The target is the PucR C-terminal helix-turn-helix domain-containing protein from Streptomyces.

Target sequence: MHDHDLLQLDSPDPGGCATGHEGRAESAGEIPHTTGCPAADALVALAAGGPAEGAALDAALRACGLPPSGPYRVVVATTVGEERGPAVSALTEALRCSPGEPFAAGRLPGGEAVALVPVDPDAERRLSLGELWPTLYAEGPQTPLHAGISGPVRAPEGINSALGQARYALTVSRAQAPDRARVTAVEDLGTLGALLAGVPAEVRTAFSTRVLGPLARGGGSHRMLVETLEIFLAHHGSWARTAAALQLHVNSVHYRIQRIESLTGRDLSRLEHKLDLQAALLCR

Starting minibinder: MRRRRRPHLEARFTSNRTPGGFSLTLTIPYDRRDPSSGSFTRRTLRVRLRHRSSSSSPEEDDRVFERALERMEKVFEIFLRNYRRRSER

Modelled complex:
């Protein structure tokens, strides 16, 4: 394996930095320095586990010329491994590909990057990072870059919640694409499957095994029952639609459903049990 | 003051190809409007993709180069879309 494809971003944009300091690139090929901005320092302190200091963060936002109350989205980014600086550089360069948007970004001690990005009052719009991130970094080095984006929040009081959202979205990015660059926004977590994707693999396996019971072992006839269950749930518990999709008589579907109930201990006439089974299937 | 500026950005793609690999650079000069004052500041976005060849397979190097061009074109399209969206505000 010889991977020498390296994407490097140069942004010689003097005076356009959204961090509120004129940390101009002193050379054309150098990524602008984001340290020294009070808002970035306050964000890093909060993300490192400090208590949210409303007045301190508010003062820092004003000092950087950022909107004092937002709305904001929080972005968290990381790389595989513990290499210095690449997540901050990648996040900063991706954000600069969105012209005219100020932001503050900083680096956590573990190499994670965090950013505070003001958004339009119309919170329906998403950041362009979803399109940019894979385009910029998908075929880069062997160290995949992942990011998570919060929903819009007001500052200072909403920033801690936004950090939590962004961090969970980051775990979804890592789980769904461990080998390639990916960004996930909290708005992308609008299905049960998407929400569950960030649950640790060990917990997902324990849950799936407990709920599916013997069906969790995919041997011969159990595989057939799992397929029947998947189709039954996809057709909202309709025996007739399930029978048609499987090309079976309805009586055969009834028999299979009874076997599924016996093996799992669940009652497929109850919505709560269908939901548990559906979640168990998504956690596999 | 509202202006109908040029809807296009003039991007420049340059390449430098050597036996050791290649470098592609996308350069986009653009105007950024200060939302508080309405004045414009001239800026330049530069995106560079570098590749180091460790093989002696010219066909593989050409494929990597073509994919790099496609990625750069996509970056420009996304930047242009964002730029136009901001100019409409």
């Amino acid at each position: 394996m010889h991977d020498h494809d390296l994407l490097q971003l140069d942004s010689p944009d003097p005076g356009g930095c959204a961090t509120g300091h004129e940390g101009r690139a002193e050379s054309a090929g150098e990524i602008p320095h984001t340290t020294g901005c009070p808002a970035a320092d306050a964000l890093v302190a909060l993300a490192a586990g400090g208590p949210a200091e409303g007045a301190a963060l508010d003062a820092a936002l004003r000092a950087c010329g950022l909107p004092p109350s937002g709305p904001y989205r929080v972005v968290v980014a990381t790389t595989v491994g513990e290499e210095r600086g690449p997540a901050v550089s990648a996040l900063t360069e991706a954000l600069r590909c969105s012209p005219g948007e100020p932001f503050a970004a900083g680096r956590l001690p573990g190499g994670e990057a965090v950013a505070l990005v003001p958004v339009d009052p119309d919170a329906e719009r998403r950041l362009s990072l979803g399109e940019l991130w894979p385009t910029l970094y998908a075929e880069g080095p062997q160290t995949p870059l992942h990011a998570g984006i919060s929903g819009p929040v007001r500052a200072p009081e909403g920033i801690n919640s936004a950090l939590g959202q962004a961090r969970y979205a980051l775990t979804v990015s890592r789980a769904q694409a461990p080998d390639r660059a990916r960004v996930t926004a909290v708005e992308d977590l609008g299905t049960l499957g998407a929400l569950l994707a960030g649950v640790p693999a060990e917990v997902r396996t324990a849950f799936s095994t407990r709920v599916l019971g013997p069906l969790a072992r995919g041997g011969g006839s159990h595989r057939m029952l799992v397929e029947t269950l998947e189709i039954f749930l996809a057709h909202h518990g309709s025996w007739a639609r399930t029978a048609a999709a499987l090309q079976l008589h309805v009586n055969s579907v009834h028999y299979r459903i009874q076997r599924i109930e016996s093996l799992t201990g669940r009652d497929l006439s109850r919505l709560e049990h269908k939901l548990d089974l559906q979640a168990a299937l998504l956690c596999r | 003051m509202r202006r109908r500026r040029r809807p296009h950005l003039e991007a420049r793609f340059t390449s430098n190809r050597t036996p050791g690999g290649f470098s592609l650079t996308l350069t986009i000069p653009y105007d950024r409007r200060d939302p508080s004052s309405g004045s414009f500041t001239r800026r330049t976005l530069r995106v560079r993709l570098r590749h180091r060849s460790s093989s002696s397979s010219p066909e593989e190097d050409d494929r990597v180069f073509e994919r790099a061009l496609e990625r750069m074109e996509k970056v420009f399209e996304i930047f242009l879309r964002n730029y136009r969206r901001r100019s409409e505000r």

All structures and outcomes here are computed predictions, not experimental measurements.

## Candidate 1

R71Y + V75N + R86L is strongly disfavored by the calculation, and no reliable binding pose emerges. In the starting design, binder R71 forms a salt bridge with target D5 and hydrogen-bonds to the L136 backbone, while binder R86 pairs with target E101. Both charges disappear, and asparagine brings a polar group beside target L136. Any of these could hurt.

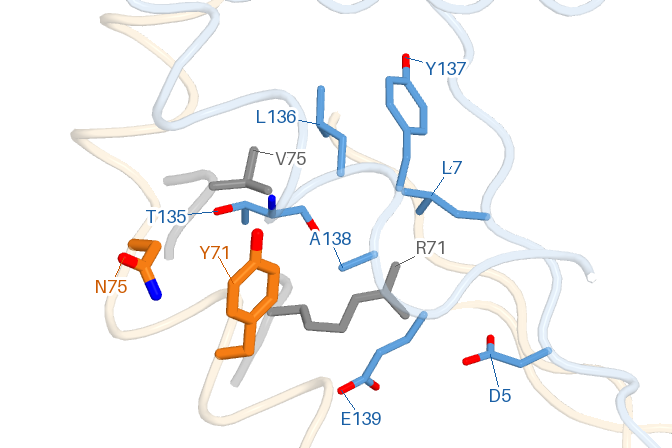
R71Y and V75N laid onto the earlier pose near target D5, T135, L136 and E139, with old side chains gray, new ones orange and target residues blue. Throughout, dashed lines are the polar contacts of just the one model drawn; some don't hold up in repeat predictions, and the text doesn't count them.

## Candidate 2

With G20E + H51K + N82D, the calculation strongly favors the candidate, which becomes the incumbent. The pose shifts. Helix residue D82 keeps asparagine's contacts with target P99 and S128 and adds a hydrogen bond to S98, plausibly because a carboxylate accepts hydrogen bonds well. On the third strand, position 51 trades target D5 for the E139 backbone. Binder E20 makes no lasting contact. These changes arrive together, so none earns sole credit.

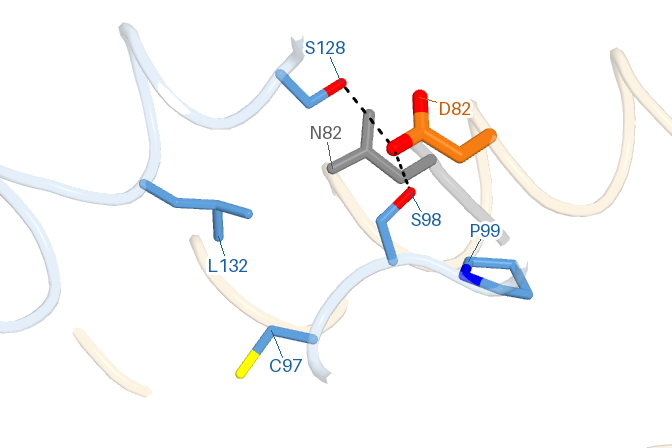
N82D beside target S98, P99 and S128.

## Candidate 3

R32T + R50S + R52H leaves the prediction essentially level, so the incumbent stays. The binder's strands lose faint contacts with target G100, P102 and Q8, while H52 grazes C17, T19 and H21. Such marginal contacts seem to matter little.

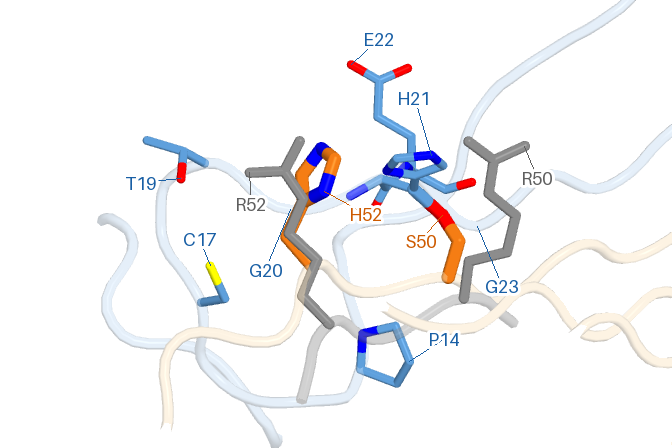
R52H and R50S, with target C17, T19 and H21.

## Candidate 4

L45N + K51M + F79D is heavily disfavored and yields no dependable pose. In the incumbent, binder L45 and F79 both rest against target C97, with F79 extending over S98 and P99. Polar replacements probably spoil this hydrophobic contact, since burying them costs hydration. Methionine also cannot reproduce K51's side-chain hydrogen bond.

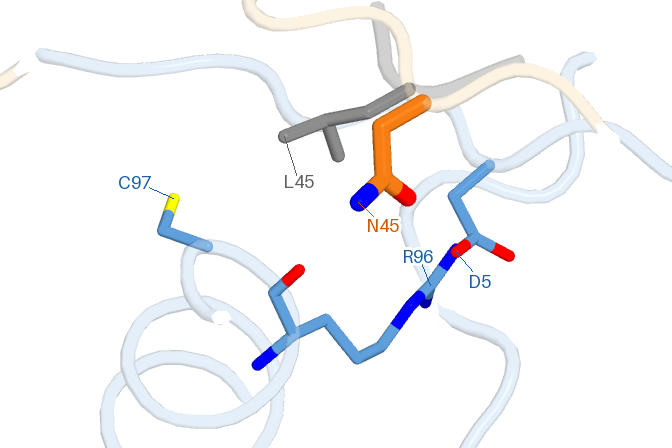
L45N laid onto the earlier pose near target R96 and C97.

## Candidate 5

The calculation strongly disfavors R46W + K51E + R71F, failing to place the binder convincingly. The incumbent's R71 hydrogen-bonds to the target's T135 and L136 backbone and pairs with E139; phenylalanine can do neither. Binder E51 may also put negative charge near that glutamate. R46 has no stable contact to lose.

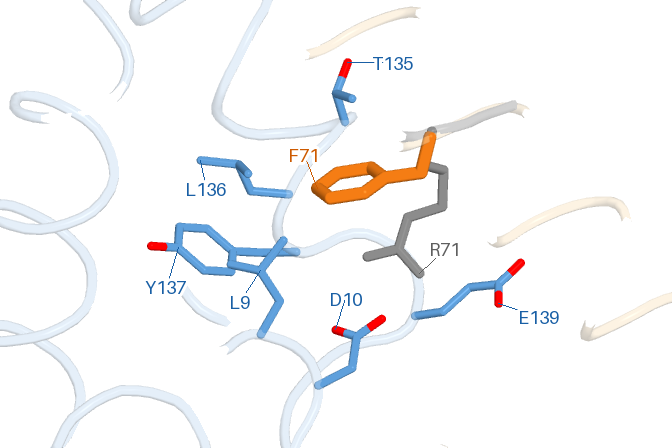
R71F laid onto the earlier pose beside target T135, L136 and E139.

## Candidate 6

Y30L + R42K + D82F is also sharply disfavored, with no trustworthy pose. Phenylalanine removes binder D82's hydrogen bonds to target S98 and S128 and may crowd the site. On the second strand, leucine replaces a ring that lies against target P99, a natural partner for aromatics. Binder R42 has no lasting contact at stake.

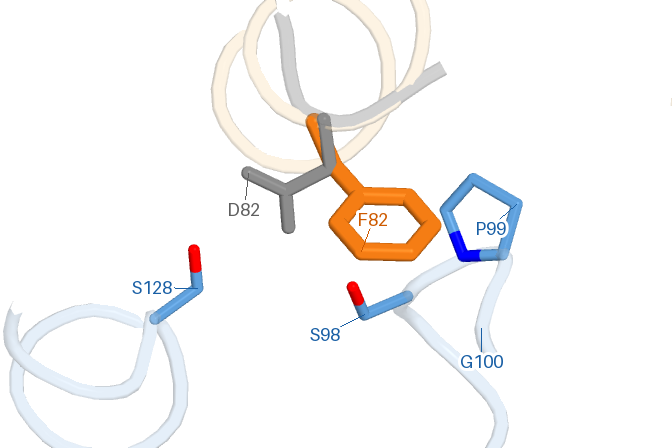
D82F laid onto the earlier pose among target S98, P99 and S128.

## Candidate 7

For R43K + L49H + D82Y, the result is strongly unfavorable. Binder Y82 touches target P99, D122 and A123 but loses the serine hydrogen bonds. In the shifted pose, binder K43, T44 and L45 engage target L7 and H49 brushes S11, while R71 loses its bond to the T135 backbone. New strand contacts apparently do not offset the losses along the helix.

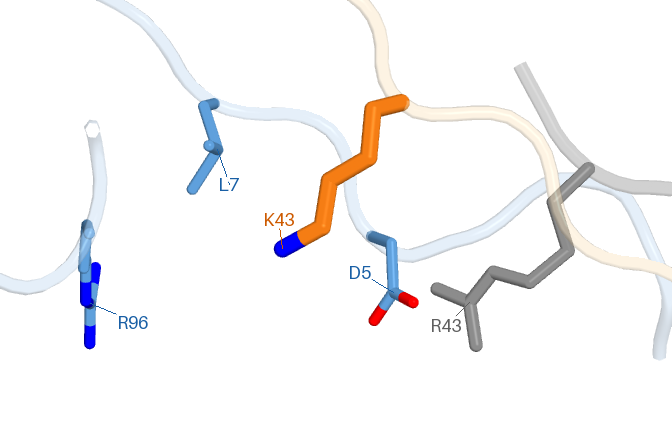
R43K near target D5 and L7, with the old binder laid onto the new pose.

## Candidate 8

R43I + D82S + R89H is disfavored by the calculation. Binder S82 retains target P99 and S128 but loses the bond to S98, and H89 gives up the salt bridge with target D120. Position 43 is disengaged before and after. The drop is milder than in the candidates with an aromatic at 82, consistent with a site suited to small polar groups.

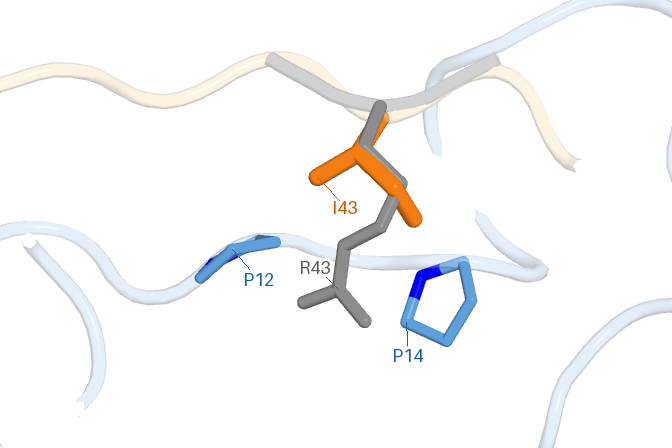
R43I near target P12 and P14, with the old binder laid onto the new pose.

## Candidate 9

L49M + R50S + R85Y is favored and becomes the incumbent. Binder R85 sits against target R125, positive beside positive. Tyrosine keeps the contact without that repulsion, and aromatic rings pair well with arginine. This is a plausible explanation, though binder R81 now approaches R125 and the other changes may contribute: M49 lightly touches target L7 and L136, while S50 drops a faint contact with Q8.

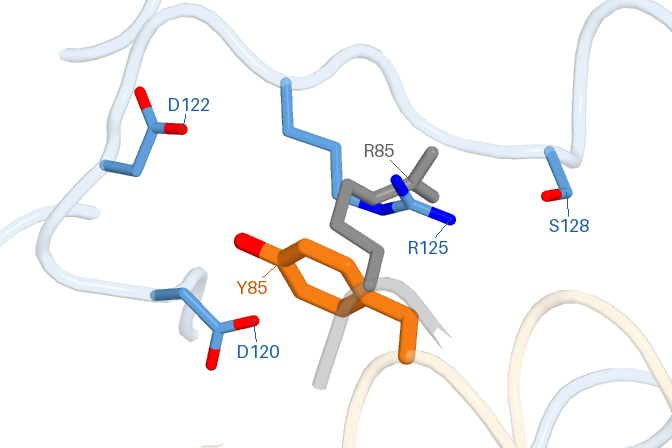
R85Y beside target R125, with D120, D122 and S128.

## Candidate 10

The calculation neither favors nor disfavors R6S + S53A + A68T, and the incumbent holds. None of these binder positions engages the target steadily, before or after. As the pose shifts, binder V75 gains target L132 and R81 loses its hydrogen bond to S128.

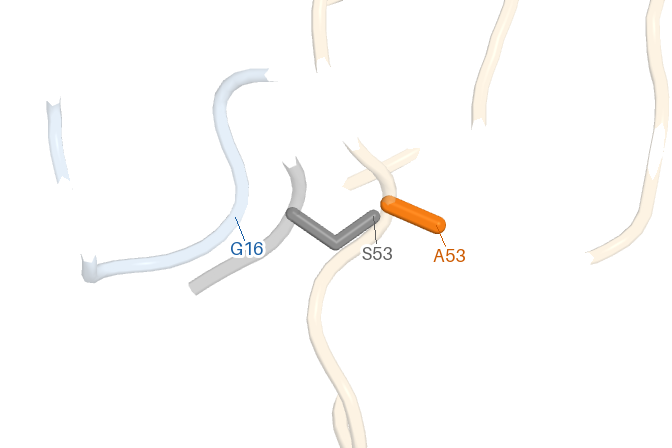
S53A near target G16.

## Candidate 11

R5N + P29R + R42L makes no appreciable difference and is not kept. Binder R29 skims target E22, position 42 loses fleeting contact with A28 and G29, and position 5 stays unengaged. These sites appear peripheral.

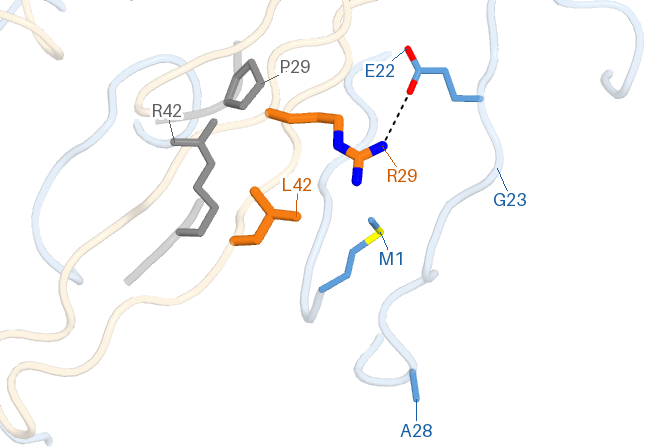
R42L and P29R, with target E22, G23 and A28.

## Candidate 12

R46V + K51L + Y85Q comes out disfavored. Binder V46 gains a backbone hydrogen bond with target A28, L51 grazes E22 and G23, and Q85 hydrogen-bonds to R125 where tyrosine lay against it. Losing the ring's broad contact may matter, but the pose also moves, and the contacts do not clearly explain the decline.

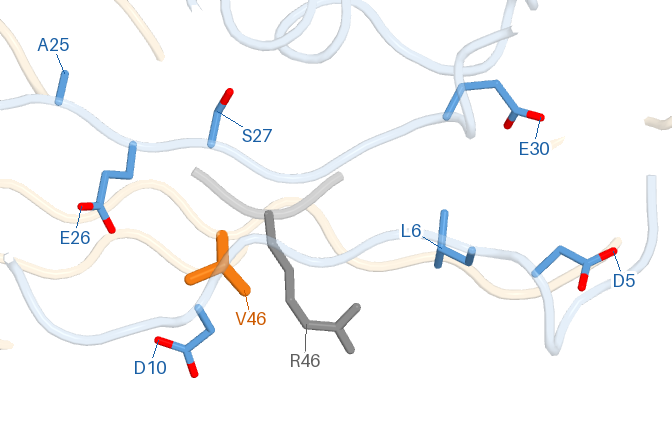
R46V near target A25, E26, S27 and E30.

## Candidate 13

R52F + R71F + V75M is strongly disfavored, leaving the pose uncertain. Phenylalanine again removes binder R71's hydrogen bonds to the target's T135 and L136 backbone. Methionine adds bulk at nearby position 75, where valine only brushes target C97, T135 and L136. Binder R52 has no steady partner, so the helix changes are the likelier cause.

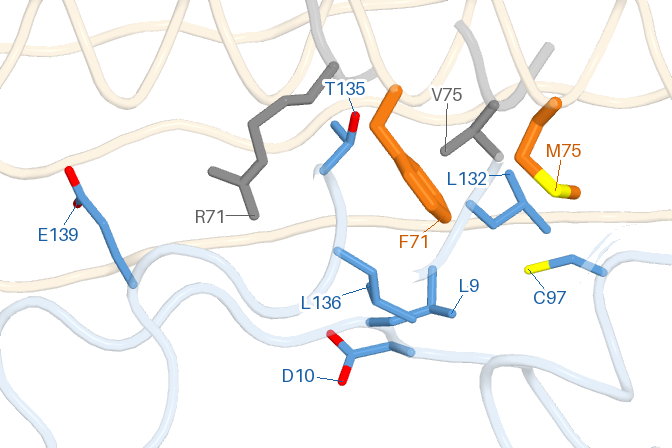
R71F and V75M near target C97, T135, L136 and E139.

## Candidate 14

The calculation disfavors R52E + R71H + I78V. Binder H71 preserves the hydrogen bond to the target's T135 backbone but no longer reaches L136 or E139. The smaller V78 keeps target L132 and loses E131, while E52 stays unengaged. In the shifted pose, binder K74 pairs with E131, but F79 leaves C97. Shorter side chains seem to cover this surface less well.

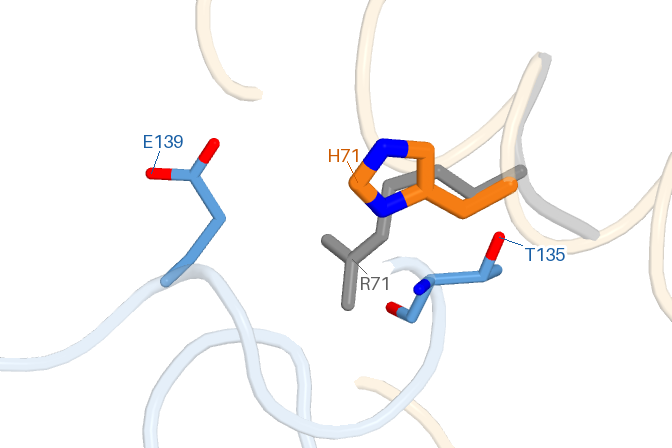
R71H beside target T135 and E139, with the old binder laid onto the new pose.

## What the target wants

The best design is candidate 9, carrying G20E + H51K + N82D + L49M + R50S + R85Y. It is strongly favored over the start, and its interface is confidently predicted.

Final sequence: MRRRRRPHLEARFTSNRTPEGFSLTLTIPYDRRDPSSGSFTRRTLRVRMSKRSSSSSPEEDDRVFERALERMEKVFEIFLRDYRYRSER

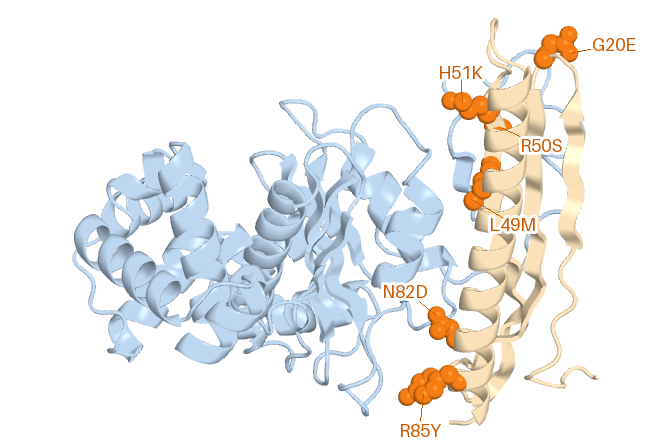
The final complex, with the target pale blue, the binder pale orange and side chains that differ from the start as orange spheres.

The predictions favor an interface carried mainly by the binder's helix, although no change is tested alone. Position 71 suits arginine, whose long side chain reaches target E139 and the T135 and L136 backbone. Position 82 suits aspartate, which in the final model bonds to target S98 and S128 and forms a salt bridge with R125. Tyrosine at 85 lies against that same arginine.

Around these, the models support hydrophobic and aromatic side chains: binder I78 against target L132, L45 and F79 against C97, and Y30, F79 and Y83 around P99. Binder arginines 32, 67, 81, 86 and 89 meet the target's acidic E101, E139, E131 and D120.

The predictions argue against rings at 71 or 82, polar replacements at 45 and 79, and probably positive charge at 85. Binder positions 5, 6, 29, 50, 53 and 68 appear to tolerate the substitutions tried.